# Reading the interface of a nanobody against a Treponema DUF3791 protein

The target is a DUF3791 domain-containing protein from Treponema.

Target sequence: MSDELFQKKAEFLSWCIEEYAAEKNLNGRDVANLFSQKKVLDFLGEHYDILHTQGKAYIIETIEDFIKTEGE

Starting nanobody (VHH), numbered sequentially along the chain: QGQLVESGGGLVQPGGSLRLSCADAGDDFILNKMAWYRQAPGKERELVARIRFPDFTVYADFVKGRFTISRDNAKSTLYLQMNSLKPEDTAMYYCAREGIAGSDGEYTYWGQGTRVTVSA

Here is the predicted structure of the unmutated complex.
């Protein structure tokens, strides 16, 4: 993985944490822990090419559906 | 109505199978949240199954493993495989492209429907 792509993915993951926290009125640390526990960051990284071009609402729903699937 | 075209409905005996298809002429098919709904006469339209990126699925409780929603992204086509059909599955079946995330289906676009009749 190139250093440039790695940086872009890291920026996207950080953005996802921040936007999810804002949408759910949670602090960023709790969201980062939730994403780690449910492997959300791996999922977002694997689908970066498709997801990073989508809007906030789509990404948040996608994260919610992923967490629901993992919590079952 | 020119964007979603259902097919595959028909008359079938109890215990039989049907495969419904829904061709979506729109762009970005893989990103779409797609669903099958059904409506029997005198009843409200109800969700049967939903699929969304990357292939997450949800089924109504009455499905009980009998139906499988799937899609072929290369053909932009949504499917519903219906097995072990019962008379109570008789309904008009609709393909739907649902709205963006965060909406309770506010942007749902419907196909014309395909009729499924299950009777002896």
């Amino acid at each position: 993985m190139s250093d440039e792509l790695f940086q872009k993915k890291a920026e996207f993951l950080s953005w996802c944490i921040e936007e999810y926290a804002a949408e759910k009125n949670l602090n960023g640390r709790d969201v980062a822990n939730l994403f780690s526990q449910k492997k959300v960051l791996d999922f977002l990284g694997e689908h970066y090419d498709i997801l990073h071009t989508q809007g906030k609402a789509y990404i948040i729903e996608t994260i919610e559906d992923f967490i629901k699937t993992e919590g079952e | 109505q020119g964007q979603l075209v259902e097919s595959g409905g028909g008359l079938v005996q109890p215990g039989g199978s049907l495969r419904l298809s829904c061709a979506d002429a729109g762009d970005d098919f893989i990103l779409n949240k797609m669903a099958w709904y059904r409506q029997a006469p005198g009843k409200e339209r109800e969700l049967v199954a939903r699929i969304r990126f990357p292939d997450f699925t949800v089924y109504a409780d009455f499905v009980k493993g009998r139906f499988t929603i799937s899609r072929d992204n290369a053909k932009s086509t949504l499917y519903l495989q219906m097995n072990s059909l019962k008379p109570e599955d008789t309904a008009m079946y609709y393909c739907a492209r649902e709205g963006i995330a965060g909406s309770d289906g506010e942007y749902t676009y419907w196909g014309q429907g395909t009729r499924v009749t299950v009777s002896a």

Every structure and every change in binding described here is a computed prediction, and none has been measured.

## 1. Candidate F53M

Q: The binder's Phe53, in CDR2, rests against the target's His47, Ile50 and Leu51. Is predicted binding better after F53M, or not?

A: Not. It is worse, and the starting design remains the parent sequence, on which the next mutation is made. The candidate has no reliably modelled pose, so its contacts are unknown. A flexible methionine may be a poor substitute for a flat ring on this largely nonpolar helical patch.

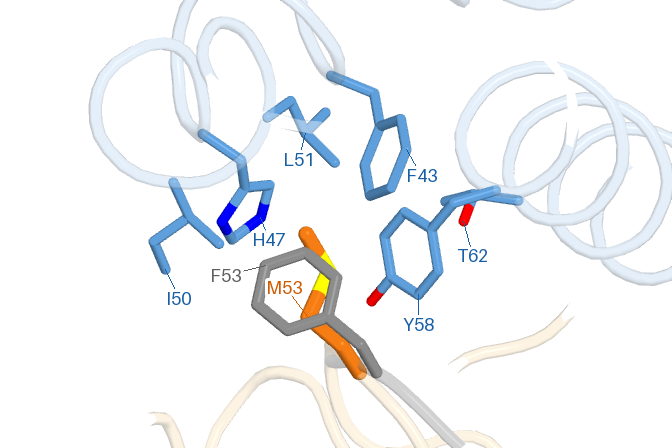
F53M is shown with the old side chain in gray, the new one in orange, and target residues including His47, Ile50 and Leu51 in blue. Here and below, any dashes link polar atoms that lie close in one sampled model; only those that persist from model to model count as bonds in the text.

## 2. Candidate F53H

Q: F53H puts a different ring in place of the binder's Phe53, beside the target's His47, Ile50 and Leu51. Where does this candidate stand relative to the parent sequence in predicted binding?

A: Behind it, so Phe53 stays. Again the binder cannot be placed with confidence. Histidine is aromatic but smaller and more polar than phenylalanine, which suggests that a ring alone is not enough.

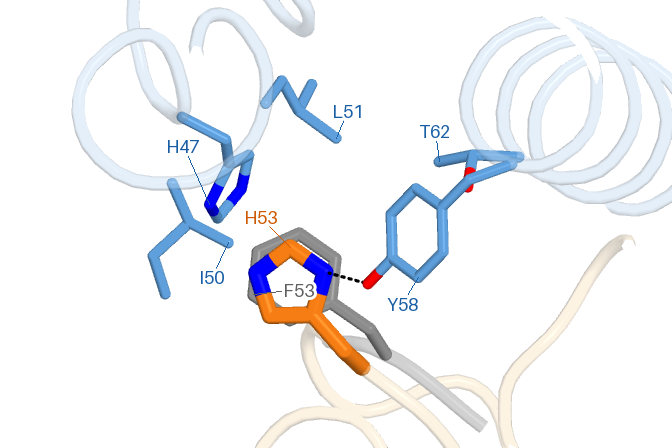
F53H is shown near the target's His47, Ile50, Leu51 and Tyr58.

## 3. Candidate F56M

Q: The binder's Phe56, also in CDR2, lies against the target's Phe43 and Phe66. If we make F56M, do we lose predicted affinity?

A: No, the predicted gain is large, and this candidate becomes the parent sequence. Met56 keeps the contact with the target's Phe66 and meets Asp65 instead of Phe43. A slender, flexible, nonpolar chain probably fits along this helix more easily than a rigid ring.

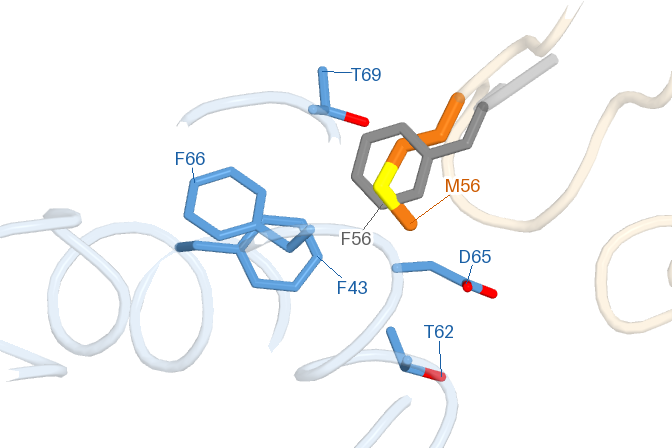
F56M appears with target residues including Phe43, Asp65 and Phe66.

## 4. Candidate M56W

Q: The binder's Met56 now touches the target's Asp65 and Phe66. What does M56W do to the modelled interaction?

A: It loosens it greatly, and Met56 is kept. Trp56 reaches the target's Phe43 as well as Asp65 and Phe66, but the binder's Arg52 loses its salt bridge to the target's Glu61 and its packing against Asp65. The bulky indole seems to gain its contact at a neighbour's expense.

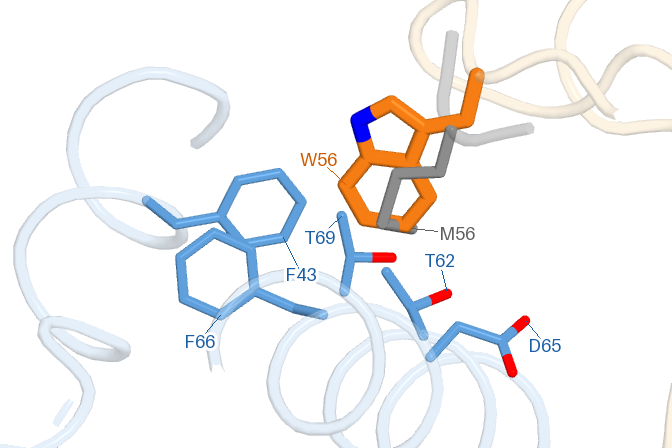
M56W is drawn beside the target's Phe43, Asp65 and Phe66.

## 5. Candidate F53M with Met56

Q: With Met56 in place, the binder's Phe53 still sits against the target's His47, Ile50 and Leu51. Would F53M help or hurt the predicted interaction in this setting?

A: It hurts badly, and the parent sequence stands. Met53 touches the same target residues and adds Tyr58, so lost partners do not explain the result. The shape and rigidity of the phenyl ring may matter more than how many residues a side chain reaches.

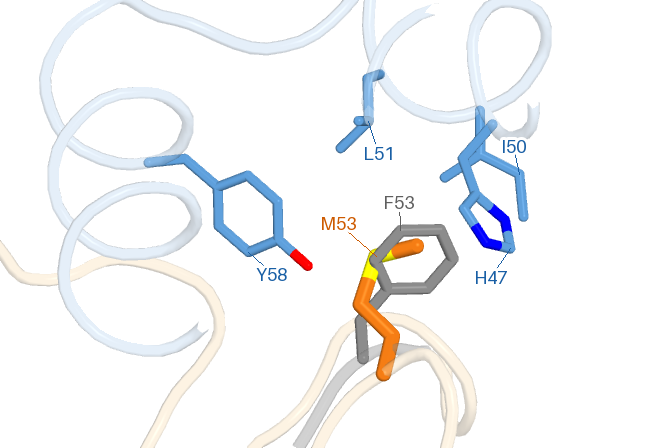
F53M is shown among the target's His47, Ile50, Leu51 and Tyr58.

## 6. Candidate I100V

Q: In CDR3, the binder's Ile100 leans on the target's Ala57 and Tyr58. Is predicted binding better after I100V, or not?

A: Not better; it is about unchanged, and the parent sequence keeps Ile100. Val100 holds on to the target's Tyr58 but no longer reaches Ala57. Valine is similarly branched and one carbon shorter, so that extra reach apparently contributes little.

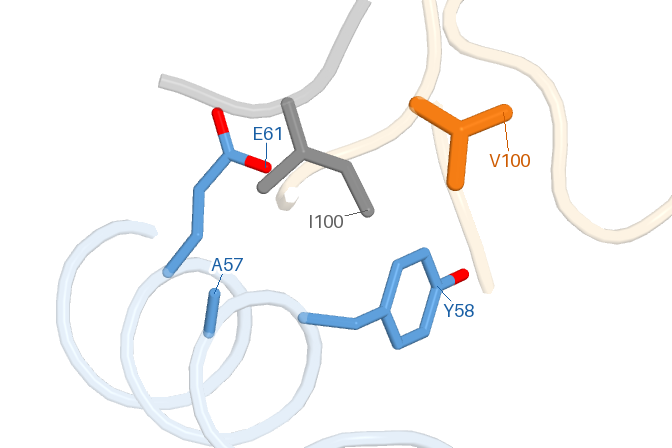
I100V appears next to the target's Ala57, Tyr58 and Glu61.

## 7. Candidate L31D

Q: The binder's Leu31, in CDR1, nestles against the target's Gln54 and Tyr58 and makes a backbone hydrogen bond to Tyr58. Where does L31D stand against the parent sequence in predicted binding?

A: Far behind, so Leu31 stays. Asp31 preserves the hydrogen bond but loses the packing. A short, charged side chain probably cannot cover the target's tyrosine as leucine does, and it is costly to shield from water.

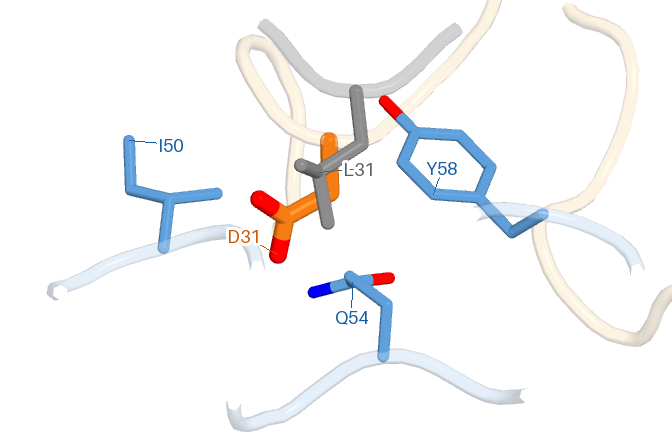
L31D is drawn with the target's Ile50, Gln54 and Tyr58.

## 8. Candidate F53R

Q: F53R brings a positive charge to where the binder's Phe53 meets the target's His47, Ile50 and Leu51. If we make it, do we lose predicted affinity?

A: Yes, predicted affinity falls steeply, and the mutation is dropped. No dependable pose emerges from which to read contacts. A likely reason is that arginine's charged tip needs water or an acidic partner, and this patch offers mostly nonpolar surface.

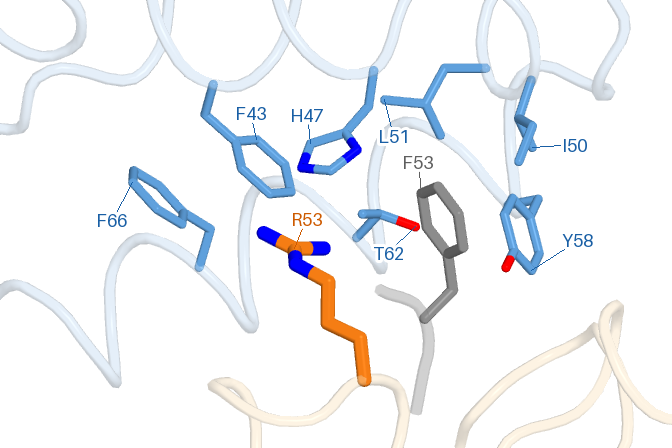
The F53R candidate is laid onto the parent sequence's pose, with target residues including His47, Ile50 and Leu51.

## 9. Candidate I30Y

Q: The binder's Ile30, in CDR1, only grazes the target's Ile50. What does I30Y do to the modelled interaction?

A: It tightens it, and the parent sequence now carries I30Y+F56M. Tyr30 makes full contact with the target's Ile50. The longer, broader side chain plausibly closes a gap at the edge of the patch that the binder's Phe53 occupies.

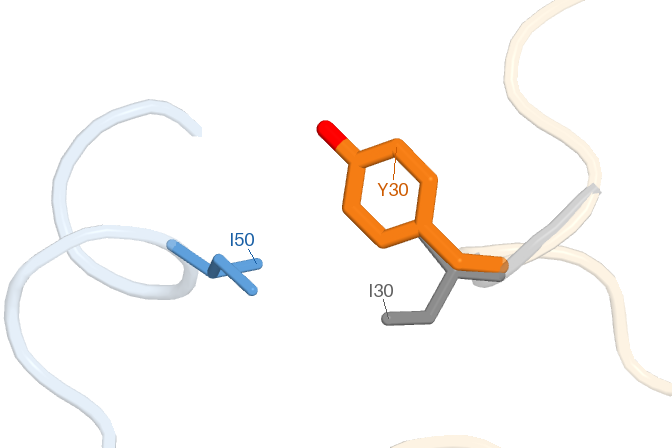
I30Y is shown beside the target's Ile50.

## 10. Candidate M56W with Tyr30

Q: The parent sequence now has Tyr30, and its Met56 still lies along the target's Asp65 and Phe66. Would M56W help or hurt the predicted interaction here?

A: It hurts a great deal, so Met56 remains. Trp56 again adds the target's Phe43, while the target's Glu61 loses both its salbridge to the binder's Arg52 and its contact with the binder's Ile100. The repeated loss at Arg52 supports the idea that tryptophan disturbs how the binder sits.

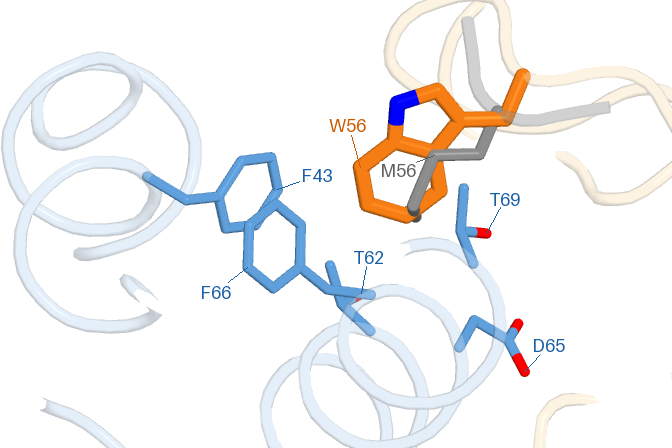
M56W appears with target residues including Phe43, Asp65 and Phe66.

## 11. Candidate Y30G

Q: Y30G removes the binder side chain that rests on the target's Ile50. Is predicted binding better afterwards, or not?

A: Not. It is worse, and Tyr30 is retained. Gly30 makes no lasting contact, and the binder's neighbouring Leu31 slips off the target's Gln54. Besides giving up surface, glycine may leave CDR1 more mobile.

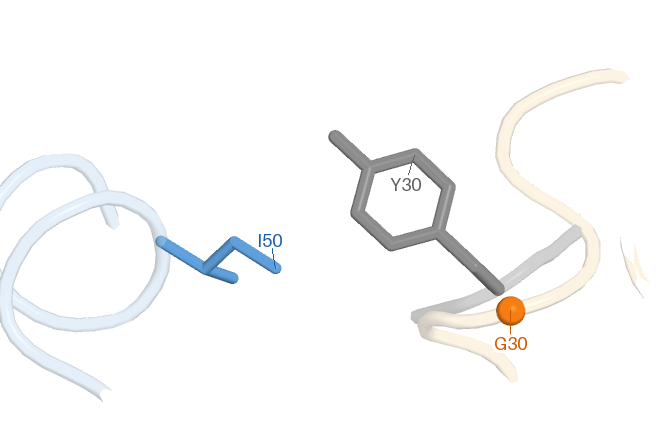
Y30G is drawn next to the target's Ile50.

## 12. Candidate R52T

Q: The binder's Arg52, in CDR2, forms salt bridges with the target's Glu61 and Asp65, hydrogen bonds to Thr62, and presses against Thr62 and Asp65. Where does R52T stand relative to the parent sequence in predicted binding?

A: Far behind, and Arg52 stays. Thr52 merely brushes the target's Asp65, and the binder's Ala101 loses its backbone hydrogen bond to Glu61. The binder's Lys33 gains a salt bridge to the target's Asp65, and Met56 gains contact with the target's Thr69, but these do not compensate. Short, neutral threonine presumably cannot span this acidic stretch.

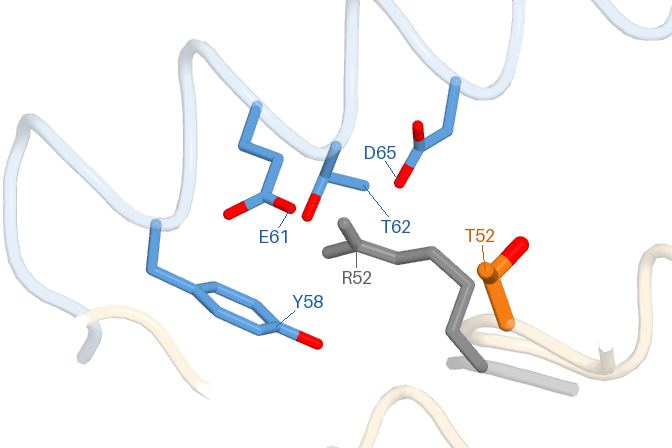
R52T is shown with the target's Tyr58, Glu61, Thr62 and Asp65.

## 13. Candidate G102L

Q: The binder's Gly102, in CDR3, makes only glancing contact with the target's Ala57. If we make G102L, do we lose predicted affinity?

A: No, predicted affinity stays about the same, and the parent sequence keeps Gly102. Leu102 settles against the target's Ala57 and Ile60. The contacts do not explain why this added packing brings no clear benefit.

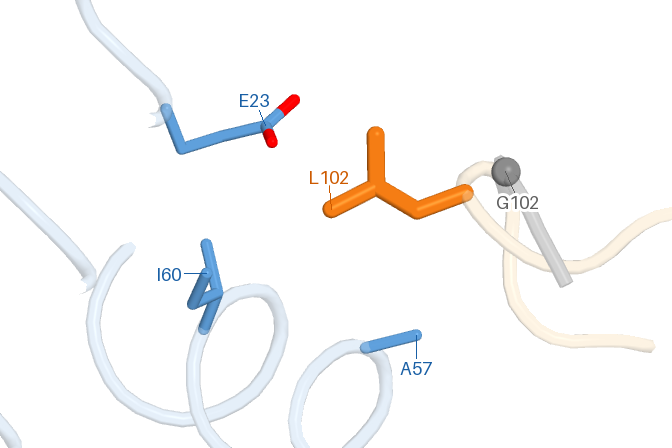
G102L appears near the target's Glu23, Ala57 and Ile60.

## 14. Candidate E106D

Q: The binder's Glu106, in CDR3, has no persistent partner on the target. What does E106D do to the modelled interaction?

A: Nothing notable; the interaction holds, and the mutation is not carried forward. Asp106 finds no steady partner either. Shortening a side chain away from the interface while keeping its charge probably changes little that the target encounters.

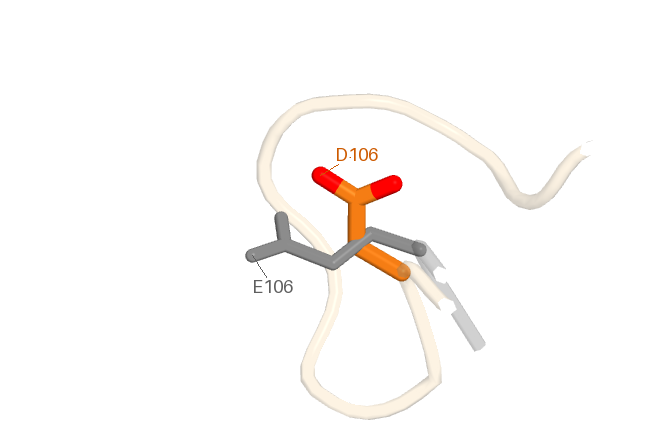
E106D is shown with no target residue close enough to be drawn.

## 15. Candidate A101R

Q: The binder's Ala101, in CDR3, makes a backbone hydrogen bond to the target's Glu61. Would A101R help or hurt the predicted interaction?

A: It helps, and the parent sequence becomes I30Y+F56M+A101R. Arg101 keeps the hydrogen bond, lies against the target's Glu61, and forms salt bridges with Glu61 and Glu64. These acids sit about a helical turn apart, a spacing that likely suits a long, positively charged side chain.

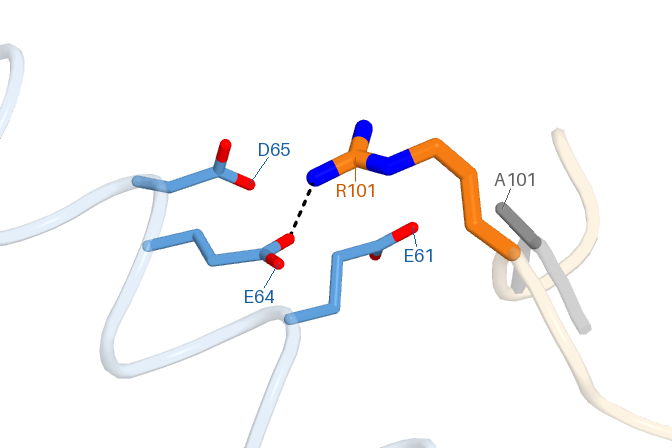
A101R is drawn with the target's Glu61, Glu64 and Asp65.

## 16. Candidate P54L

Q: The binder's Pro54, in CDR2, tucks against the target's Phe43 and His47. Is predicted binding better after P54L, or not?

A: Not. It is much worse, so Pro54 is kept. The modelled pose is too uncertain to give contacts. Proline may hold the loop in the shape that presents the binder's Phe53, or leucine may simply be too large for the space.

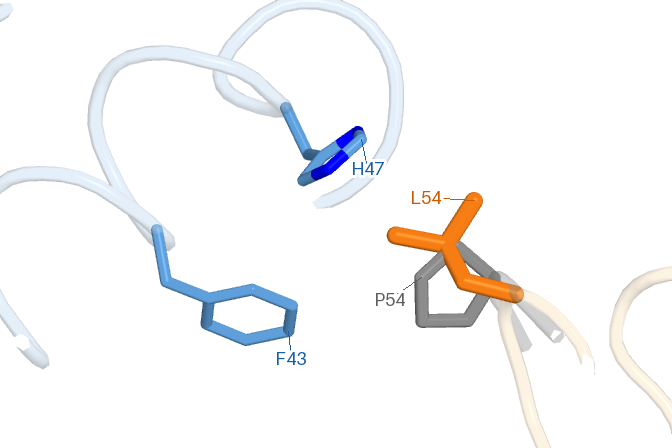
P54L appears beside the target's Phe43 and His47.

## 17. Candidate F53L

Q: F53L puts a branched, nonpolar chain where the binder's Phe53 touches the target's His47, Ile50 and Leu51. Where does this candidate stand against the parent sequence in predicted binding?

A: Far behind, and Phe53 remains. Leu53 still meets the target's Ile50 and Leu51 but loses His47. Taken with the methionine, histidine and arginine candidates, this suggests that the site needs a side chain that is at once broad, flat and nonpolar.

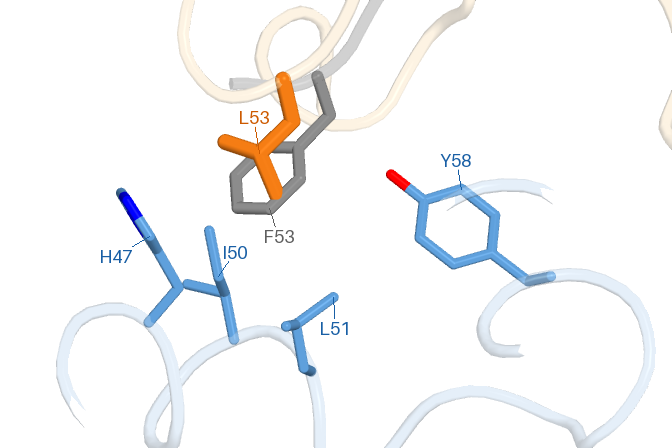
F53L is shown among the target's His47, Ile50, Leu51 and Tyr58.

## The final design and what the target wants

The best-ranked design of the series is I30Y+F56M+A101R. It is predicted to bind far better than the starting nanobody, and its interface is modelled with confidence.

Final sequence: QGQLVESGGGLVQPGGSLRLSCADAGDDFYLNKMAWYRQAPGKERELVARIRFPDMTVYADFVKGRFTISRDNAKSTLYLQMNSLKPEDTAMYYCAREGIRGSDGEYTYWGQGTRVTVSA

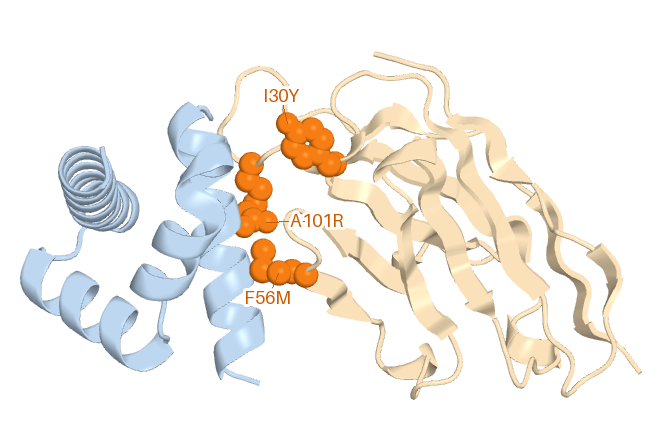
The whole final complex is shown with the target in pale blue, the binder in pale orange, and the side chains changed by I30Y+F56M+A101R as orange spheres.

The predictions favor a binder that matches both a nonpolar surface and an acidic helix face. On the nonpolar side, they favor the binder's Phe53 against the target's His47, Ile50 and Leu51, with the binder's Pro54 against the target's Phe43 and His47. Flexible methionine at binder position 56, beside the target's Asp65 and Phe66, ranks well above either aromatic residue tried. In CDR1, they favor a large side chain such as Tyr30 to reach the target's Ile50, and nonpolar Leu31 by the target's Gln54 and Tyr58.

On the acidic face, the predictions favor long, positively charged side chains. The binder's Arg52 spans the target's Glu61 and Asp65, and its Arg101 spans Glu61 and Glu64. The binder's Lys33 also pairs with Glu61, although no candidate tests it. Binder positions 100, 102 and 106 each tolerate the one mutation tried, without clear gain.

The predictions argue against replacing the binder's Phe53 or Pro54, putting tryptophan at 56 or aspartate at 31, and cutting back the side chains at 30 and 52. They also warn against adding contacts for their own sake: a side chain that touches more of this target can still rank lower, so its shape and its effect on its neighbours deserve equal attention.